Edits to a minibinder against a DUF930 domain-containing protein

The target is a DUF930 domain-containing protein from Hyphomicrobiales.

Target sequence: MRRLACALALLLSSAPCSAADAGLAASLRRLEPETRFHQLCDIETMRRIQEEGGPLKPDRMVMDAIRPATATGDTLSGSGAAIRSGGKWYRLAFSCRATGDRMRVLALTYRVGAAIPQKDWESYGLWR

Starting binder sequence: MEELFEEFLKLSAKVLKKYKEKNPKLYKKAMNLFSQGFIIGVEGKPEYEEEMKEIMEELKKILQ

The two are predicted to dock like this:
Amino acid sequence: MRRLACALALLLSSAPCSAADAGLAASLRRLEPETRFHQLCDIETMRRIQEEGGPLKPDRMVMDAIRPATATGDTLSGSGAAIRSGGKWYRLAFSCRATGDRMRVLALTYRVGAAIPQKDWESYGLWR
Amino acid sequence: MEELFEEFLKLSAKVLKKYKEKNPKLYKKAMNLFSQGFIIGVEGKPEYEEEMKEIMEELKKILQ
């Protein structure tokens, strides 16, 4: 009973090697490195906001919505990103440092700001 | 969604390559569309296939 429960819990818990993580890695490797960097940091930022356990459950991110992000060396950062949660878009600032192959995040900080007024979504390339 | 994601990746690579150093406004627009389609495609849920098709139509308009 306990041995079966441990095995089942490992399958049900967020184990480090899941099929979803392998699929993401395969998709990322297909991207040019600069594009890969953007997608890696988008996905990791959304995951970390979800893991915080707060009210936001992001399902979309646009890194260059209000202002373009900037890459310097292995760090990609921006003060004009946007994330979508619950049908609303929010301002986002972030800093994301990754490995040279752009496959893993080494450090990430973020700050979620105010909701973006719906009248501004179209001009920022945000829909719905 | 798997076949649609394959088509999306091919289309978006073409659009991004075409405008990367030629048209910053269209490149930004394409990158914003790409970011959203990539998230949807990796998630792989069938209920987002219509949204993926809409994103691909916008990318085709940019490519023309």

All structures and effects described here come from computational prediction, and none has been measured.

Step 1. The binder receives E6D/I39Q, and the predicted effect is negative. In helix 1, binder D6 keeps the salt bridge that glutamate makes with target R30. In helix 2, binder Q39 lies against target M46 and R60, as isoleucine does, and adds packing and a backbone hydrogen bond with target M61. These contacts do not explain the decline. The starting design remains the baseline.

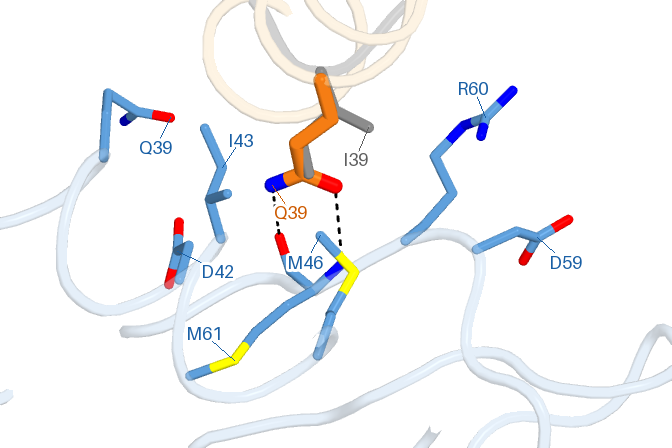
Binder edit I39Q beside target M46, R60 and M61, with the old side chain in gray, the new one in orange and target residues in blue. Throughout, dashed lines are the polar contacts of just the one model drawn; only those that persist from model to model count as bonds in the text.

Step 2. With F38N/I55M/E58I, the binder is predicted to bind far more weakly. Binder F38, in helix 2, nestles among target S27, L28, L31, Q39 and I43, whereas the small, polar asparagine reaches only target Q39. In helix 3, binder position 55 loses its contact with target W127, while position 58 keeps its own. Uncovering the largely hydrophobic patch is a likely cause, though the edits are not separated. None is kept.

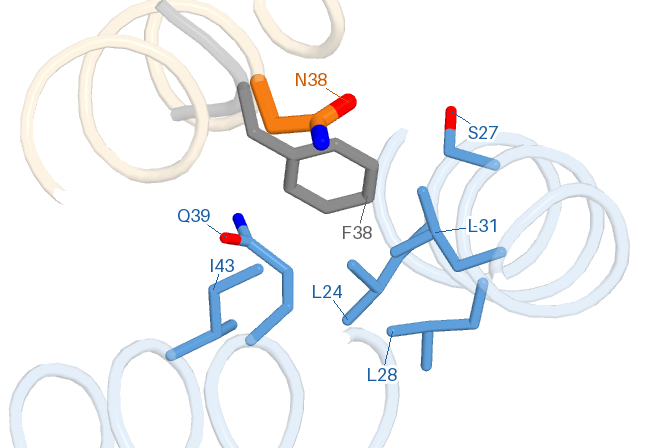
Binder edit F38N among target S27, L28, L31, Q39 and I43.

Step 3. L26K/Y48E/L63E leaves predicted binding essentially unchanged. Binder positions 26 and 63 have no lasting contact with the target before or after. In helix 3, binder Y48 only grazes target R60, while glutamate forms a salt bridge with it but also approaches the acidic target D59. Attraction and repulsion may offset each other, and the baseline stands.

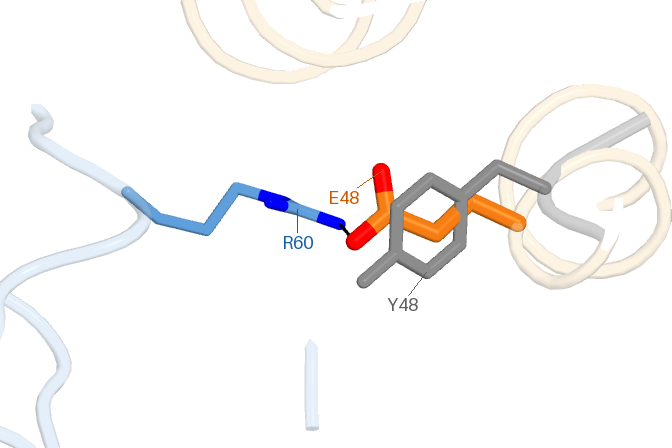
Binder edit Y48E next to target R60.

Step 4. For F38M/I40V/E54L, the predicted effect is strongly negative. In the baseline, binder F38 covers the hydrophobic patch, I40 rests on target R60, and E54 pairs with target R128. The variant cannot be placed reliably on the target, so its contacts are unknown. Removal of the aromatic ring, shared with step 2, is a plausible contributor. The edits are dropped.

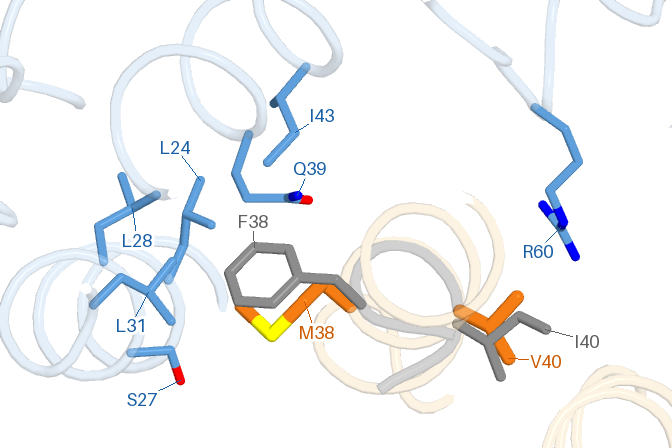
Binder edits F38M/I40V with target L28, L31, I43 and R60.

Step 5. S35Y/V42H/I55W is predicted to bind about as tightly as the baseline. Binder S35, in helix 2, has only marginal contacts, whereas tyrosine packs and hydrogen-bonds with target H38 and Q39. Binder H42 adds target I43 to an existing contact with target L24, and binder W55 stays on target W127. Losses elsewhere, including the salt bridge from binder K20 to target E34, may cancel these gains. The edits are not adopted.

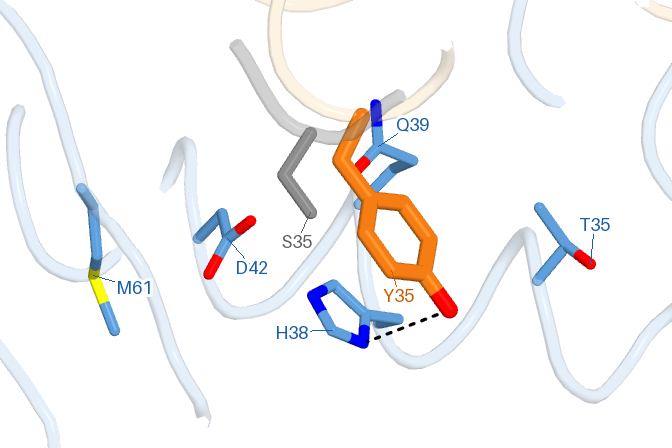
Binder edit S35Y near target H38, Q39 and D42.

Step 6. Q36R/I39Q/I55V is predicted to bind more tightly. With arginine, binder position 36 in helix 2 switches from target V62 to W127, which the shortened binder V55 no longer reaches. Binder Q39 again hydrogen-bonds to the backbone of target M61, and binder E43 replaces E51 as the salt-bridge partner of target R60. Since I39Q also appears in step 1, the gain probably depends on its companions, perhaps on arginine lying against the tryptophan ring. This design becomes the baseline.

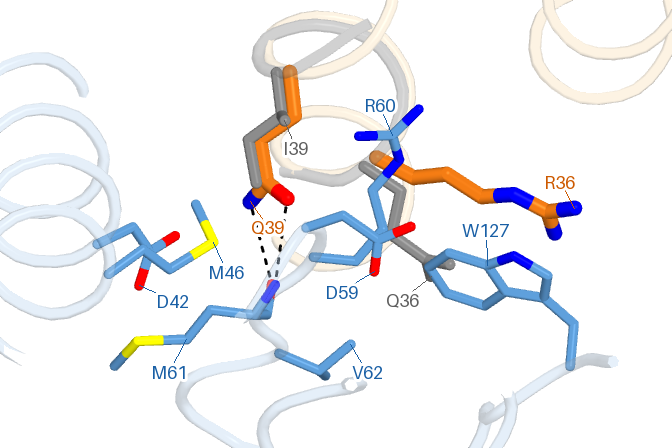
Binder edits Q36R/I39Q with target R60, M61, V62 and W127.

Step 7. The predicted effect of E6D/S12G is positive. Both edits lie in helix 1, where binder D6 preserves the salt bridge to target R30 and position 12 has no stable target contact in either form. The new contacts arise elsewhere: binder L9 meets target R30, and binder Y27 and S35 hydrogen-bond to target E34 and D42, respectively. The smaller residues may let the helices settle differently against the target, but neither can be credited alone. Both join the baseline.

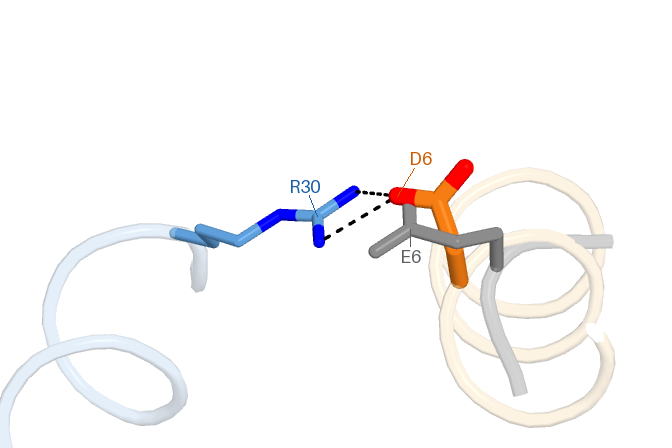
Binder edit E6D opposite target R30.

Step 8. D6I/F34R has a strongly negative predicted effect. Binder F34, in helix 2, sits against target L31, T35 and Q39, and arginine exchanges that packing for a salt bridge with target E32. Isoleucine at binder position 6 gives up the ion pair with target R30, and the bond from binder S35 to target D42 also disappears. The new charge pair seems a poor trade for these losses, and the baseline is retained.

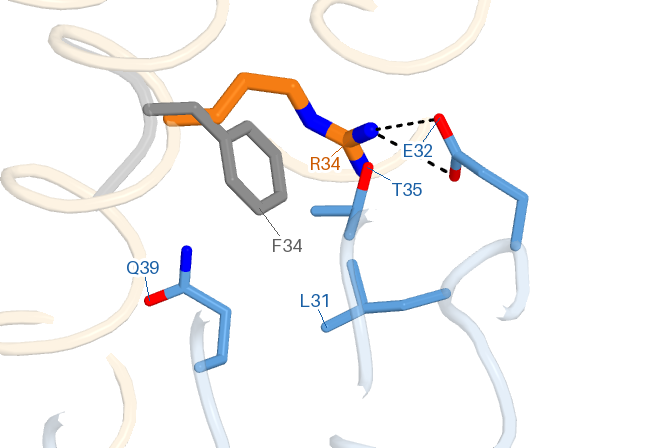
Binder edit F34R with target L31, E32, T35 and Q39.

Step 9. The predicted effect of F38H/I40M is roughly neutral. Histidine at binder position 38 loses most of the phenylalanine's hydrophobic contacts, but stays against target Q39 and hydrogen-bonds to target S27. Binder position 40 only brushes target R60 with either residue. A flat ring of similar size with an added polar bond may be an adequate substitute where asparagine and methionine apparently are not. The baseline keeps F38 and I40.

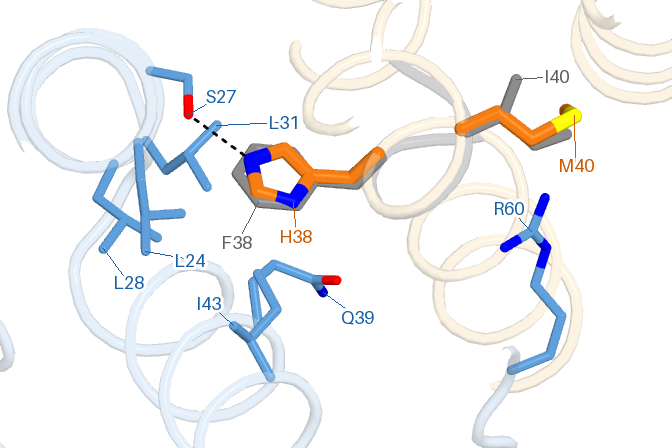
Binder edits F38H/I40M near target S27, L31, Q39 and R60.

Step 10. With R36V/Q39E/E51R, the design is predicted to bind more weakly. Binder V36 still touches target W127. However, glutamate at binder position 39 replaces a hydrogen bond to target D42 with a close approach of negative charges, and binder R51 brings a positive charge near target R84. Repulsion at either site could account for the result. The edits are discarded.

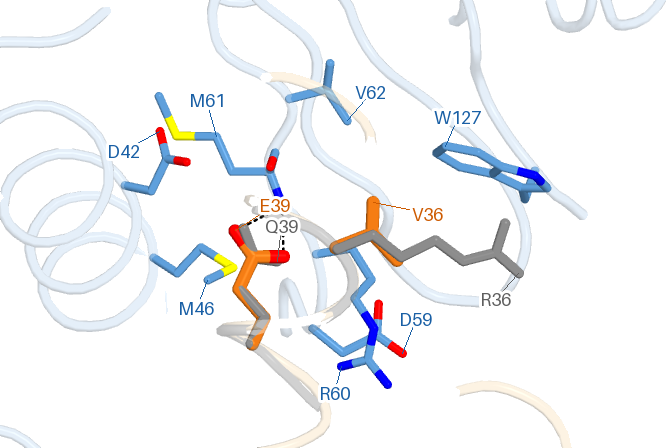
Binder edits R36V/Q39E beside target D42, R60, M61 and W127.

Step 11. Q39L/E43R makes little difference to predicted binding. Leucine at binder position 39 keeps the packing with target M46 and R60 but loses the hydrogen bonds to target D42 and M61. Binder R43 bonds to the backbone of target D59 and sits near the like-charged target R60, which now pairs with binder E51. The glutamine's bonds appear dispensable here, and E51 may stand in for E43. The baseline is unchanged.

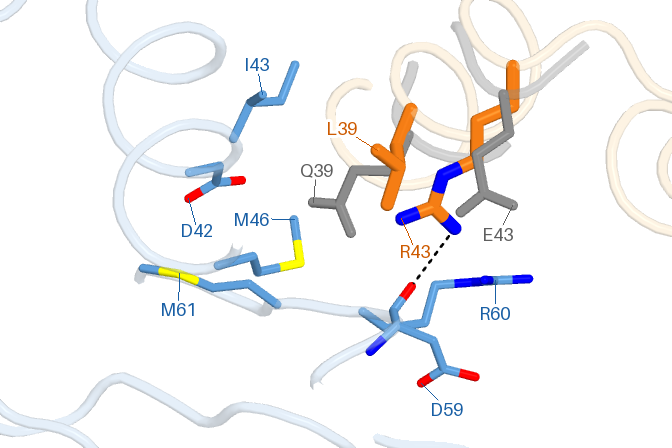
Binder edits Q39L/E43R with target M46, D59, R60 and M61.

Step 12. K10R/F34W is predicted to bind much more weakly. Tryptophan at binder position 34 meets the same target residues as phenylalanine, L31, T35 and Q39, yet binder Y27 and S35 lose their hydrogen bonds to target E34 and D42. In helix 1, binder K10 hardly contacts target R30, while arginine places its charge close by. The larger ring may disturb the surrounding fit, and repulsion may add to the cost. Neither edit is kept.

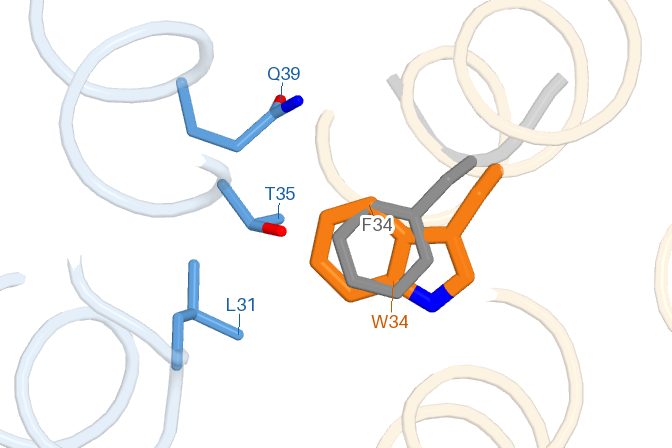
Binder edit F34W against target L31, T35 and Q39.

Step 13. For L16H/R36V/I40K, the predicted effect is negative. Binder position 16, in helix 1, moves from target T35 to E32. Binder V36 touches target R60 as well as W127, and binder K40 bonds to the backbone of target D59. Meanwhile, binder M31 comes away from target T35 and H38, and binder Y27 loses its bond to target E34. These losses seem to outweigh the additions, and the baseline stays.

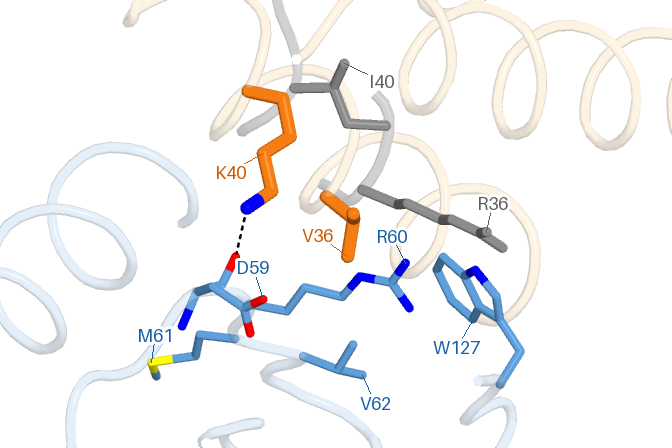
Binder edits R36V/I40K near target D59, R60 and W127.

Step 14. The S35Y/F38W variant is predicted to bind more weakly. Binder S35 hydrogen-bonds to target Q39 and D42 in this baseline, and tyrosine trades those bonds for one to target H38 plus packing. Binder W38 covers most of the hydrophobic patch but misses target L24, and binder F5 leaves target S27. The tryptophan may be too bulky, or tyrosine may cost more than in step 5, where the serine had no such bonds to lose. Both edits are set aside.

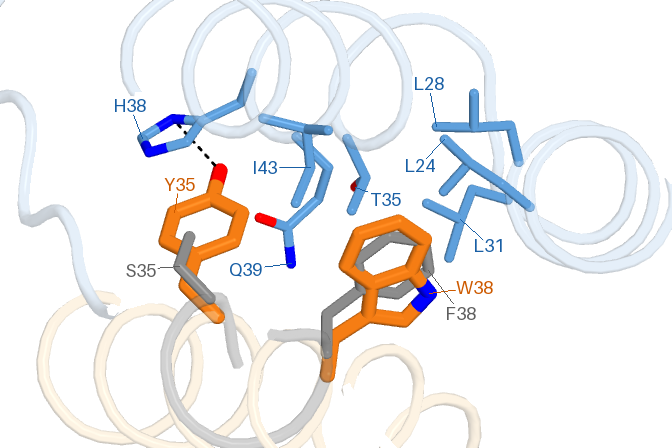
Binder edits S35Y/F38W among target L24, L31, H38, Q39 and I43.

Step 15. M31S/F38D/Q39E has a large negative predicted effect. In helix 2, binder S31 loses the methionine's contacts with target T35 and H38, and binder D38 retains only target Q39. Binder E39 gains a salt bridge to target R60 but lies near the acidic target D42. The binder also shifts, shedding helix 1 contacts with target S27, R30 and E34. Lost hydrophobic packing is a likely cause, and nothing is carried forward.

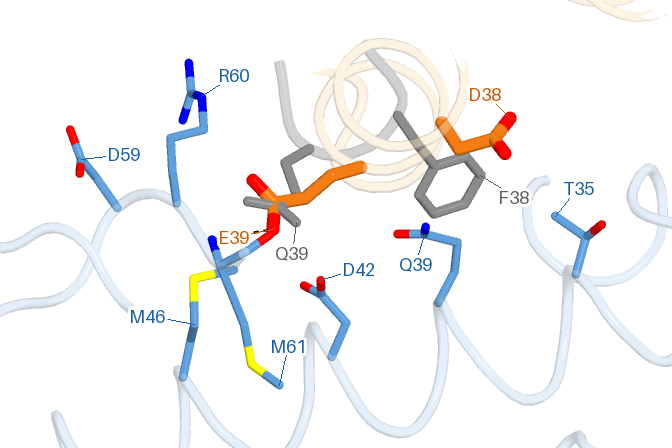
Binder edits F38D/Q39E with target Q39, D42, M46 and R60.

Step 16. With S35M/E43R/E51D, the binder is predicted to bind far more weakly. Binder M35 lies against target H38, Q39 and M63, but lacks the hydroxyl that bonds to target Q39 and D42. Binder R43 makes no persistent contact, and binder D51 takes over the salt bridge to target R60. Because E43R is tolerated in step 11, suspicion falls mainly on the loss of serine, although E51D may contribute. The baseline holds.

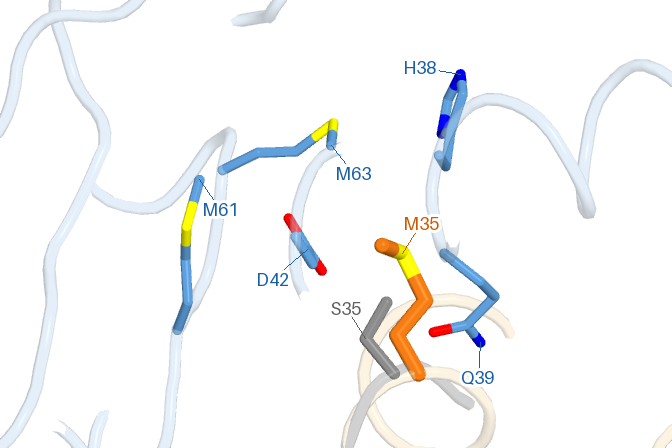
Binder edit S35M beside target H38, Q39, D42 and M63.

Step 17. The predicted effect of S35K/E51F is strongly negative. Despite its charge, binder K35 forms no salt bridge with target D42, the serine's partner, and hydrogen-bonds to target H38 instead. Binder M31 and F34 lose contact with target H38 and Q39, respectively, while binder position 51 goes from skimming target W127 to no regular contact. A long side chain at position 35 plausibly crowds its neighbours off the target. These edits are also dropped.

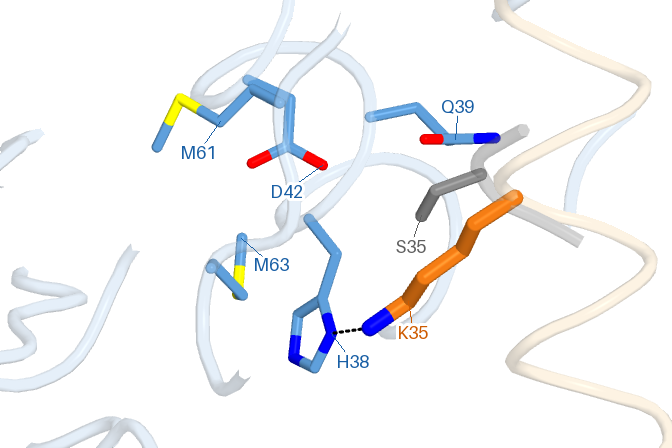
Binder edit S35K near target H38, Q39 and D42.

The best design overall is the baseline from step 7, which carries E6D/S12G/Q36R/I39Q/I55V. Its interface is modelled with confidence, and it is predicted to bind far more tightly than the starting binder.

Final binder sequence: MEELFDEFLKLGAKVLKKYKEKNPKLYKKAMNLFSRGFQIGVEGKPEYEEEMKEVMEELKKILQ

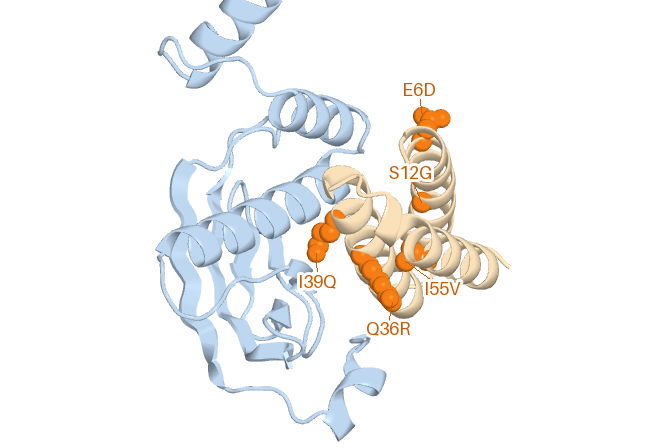
The whole final complex, with the target in pale blue, the binder in pale orange and side chains that differ from the start as orange spheres.

The predictions favor an interface carried by binder helix 2, with phenylalanine at positions 34 and 38 covering the target surface around L24, L28, L31, T35 and I43. Histidine appears tolerable at 38. Between the two rings, binder position 35 is best served by a small serine that hydrogen-bonds to target Q39 and D42. Binder position 39 suits an uncharged glutamine or leucine against target M46 and R60. The favored design also places arginine at 36 against target W127 and offers target R60 an acidic partner, at binder position 43 or alternatively 51. Support comes from binder M31 on target T35 and H38, binder D6 paired with target R30, and binder K20 and Y27 engaging target E34.

The predictions disfavor designs with arginine or tryptophan at binder position 34, tryptophan or a non-aromatic residue at 38, or a long side chain at 35 once the serine's bonds have formed. They also disfavor those with glutamate at 39, near target D42, or with added positive charge close to target R30 or R84. Because every step combines edits, these preferences are inferred, but together they favor side chains that preserve the fit of their neighbours over those that merely add contacts of their own.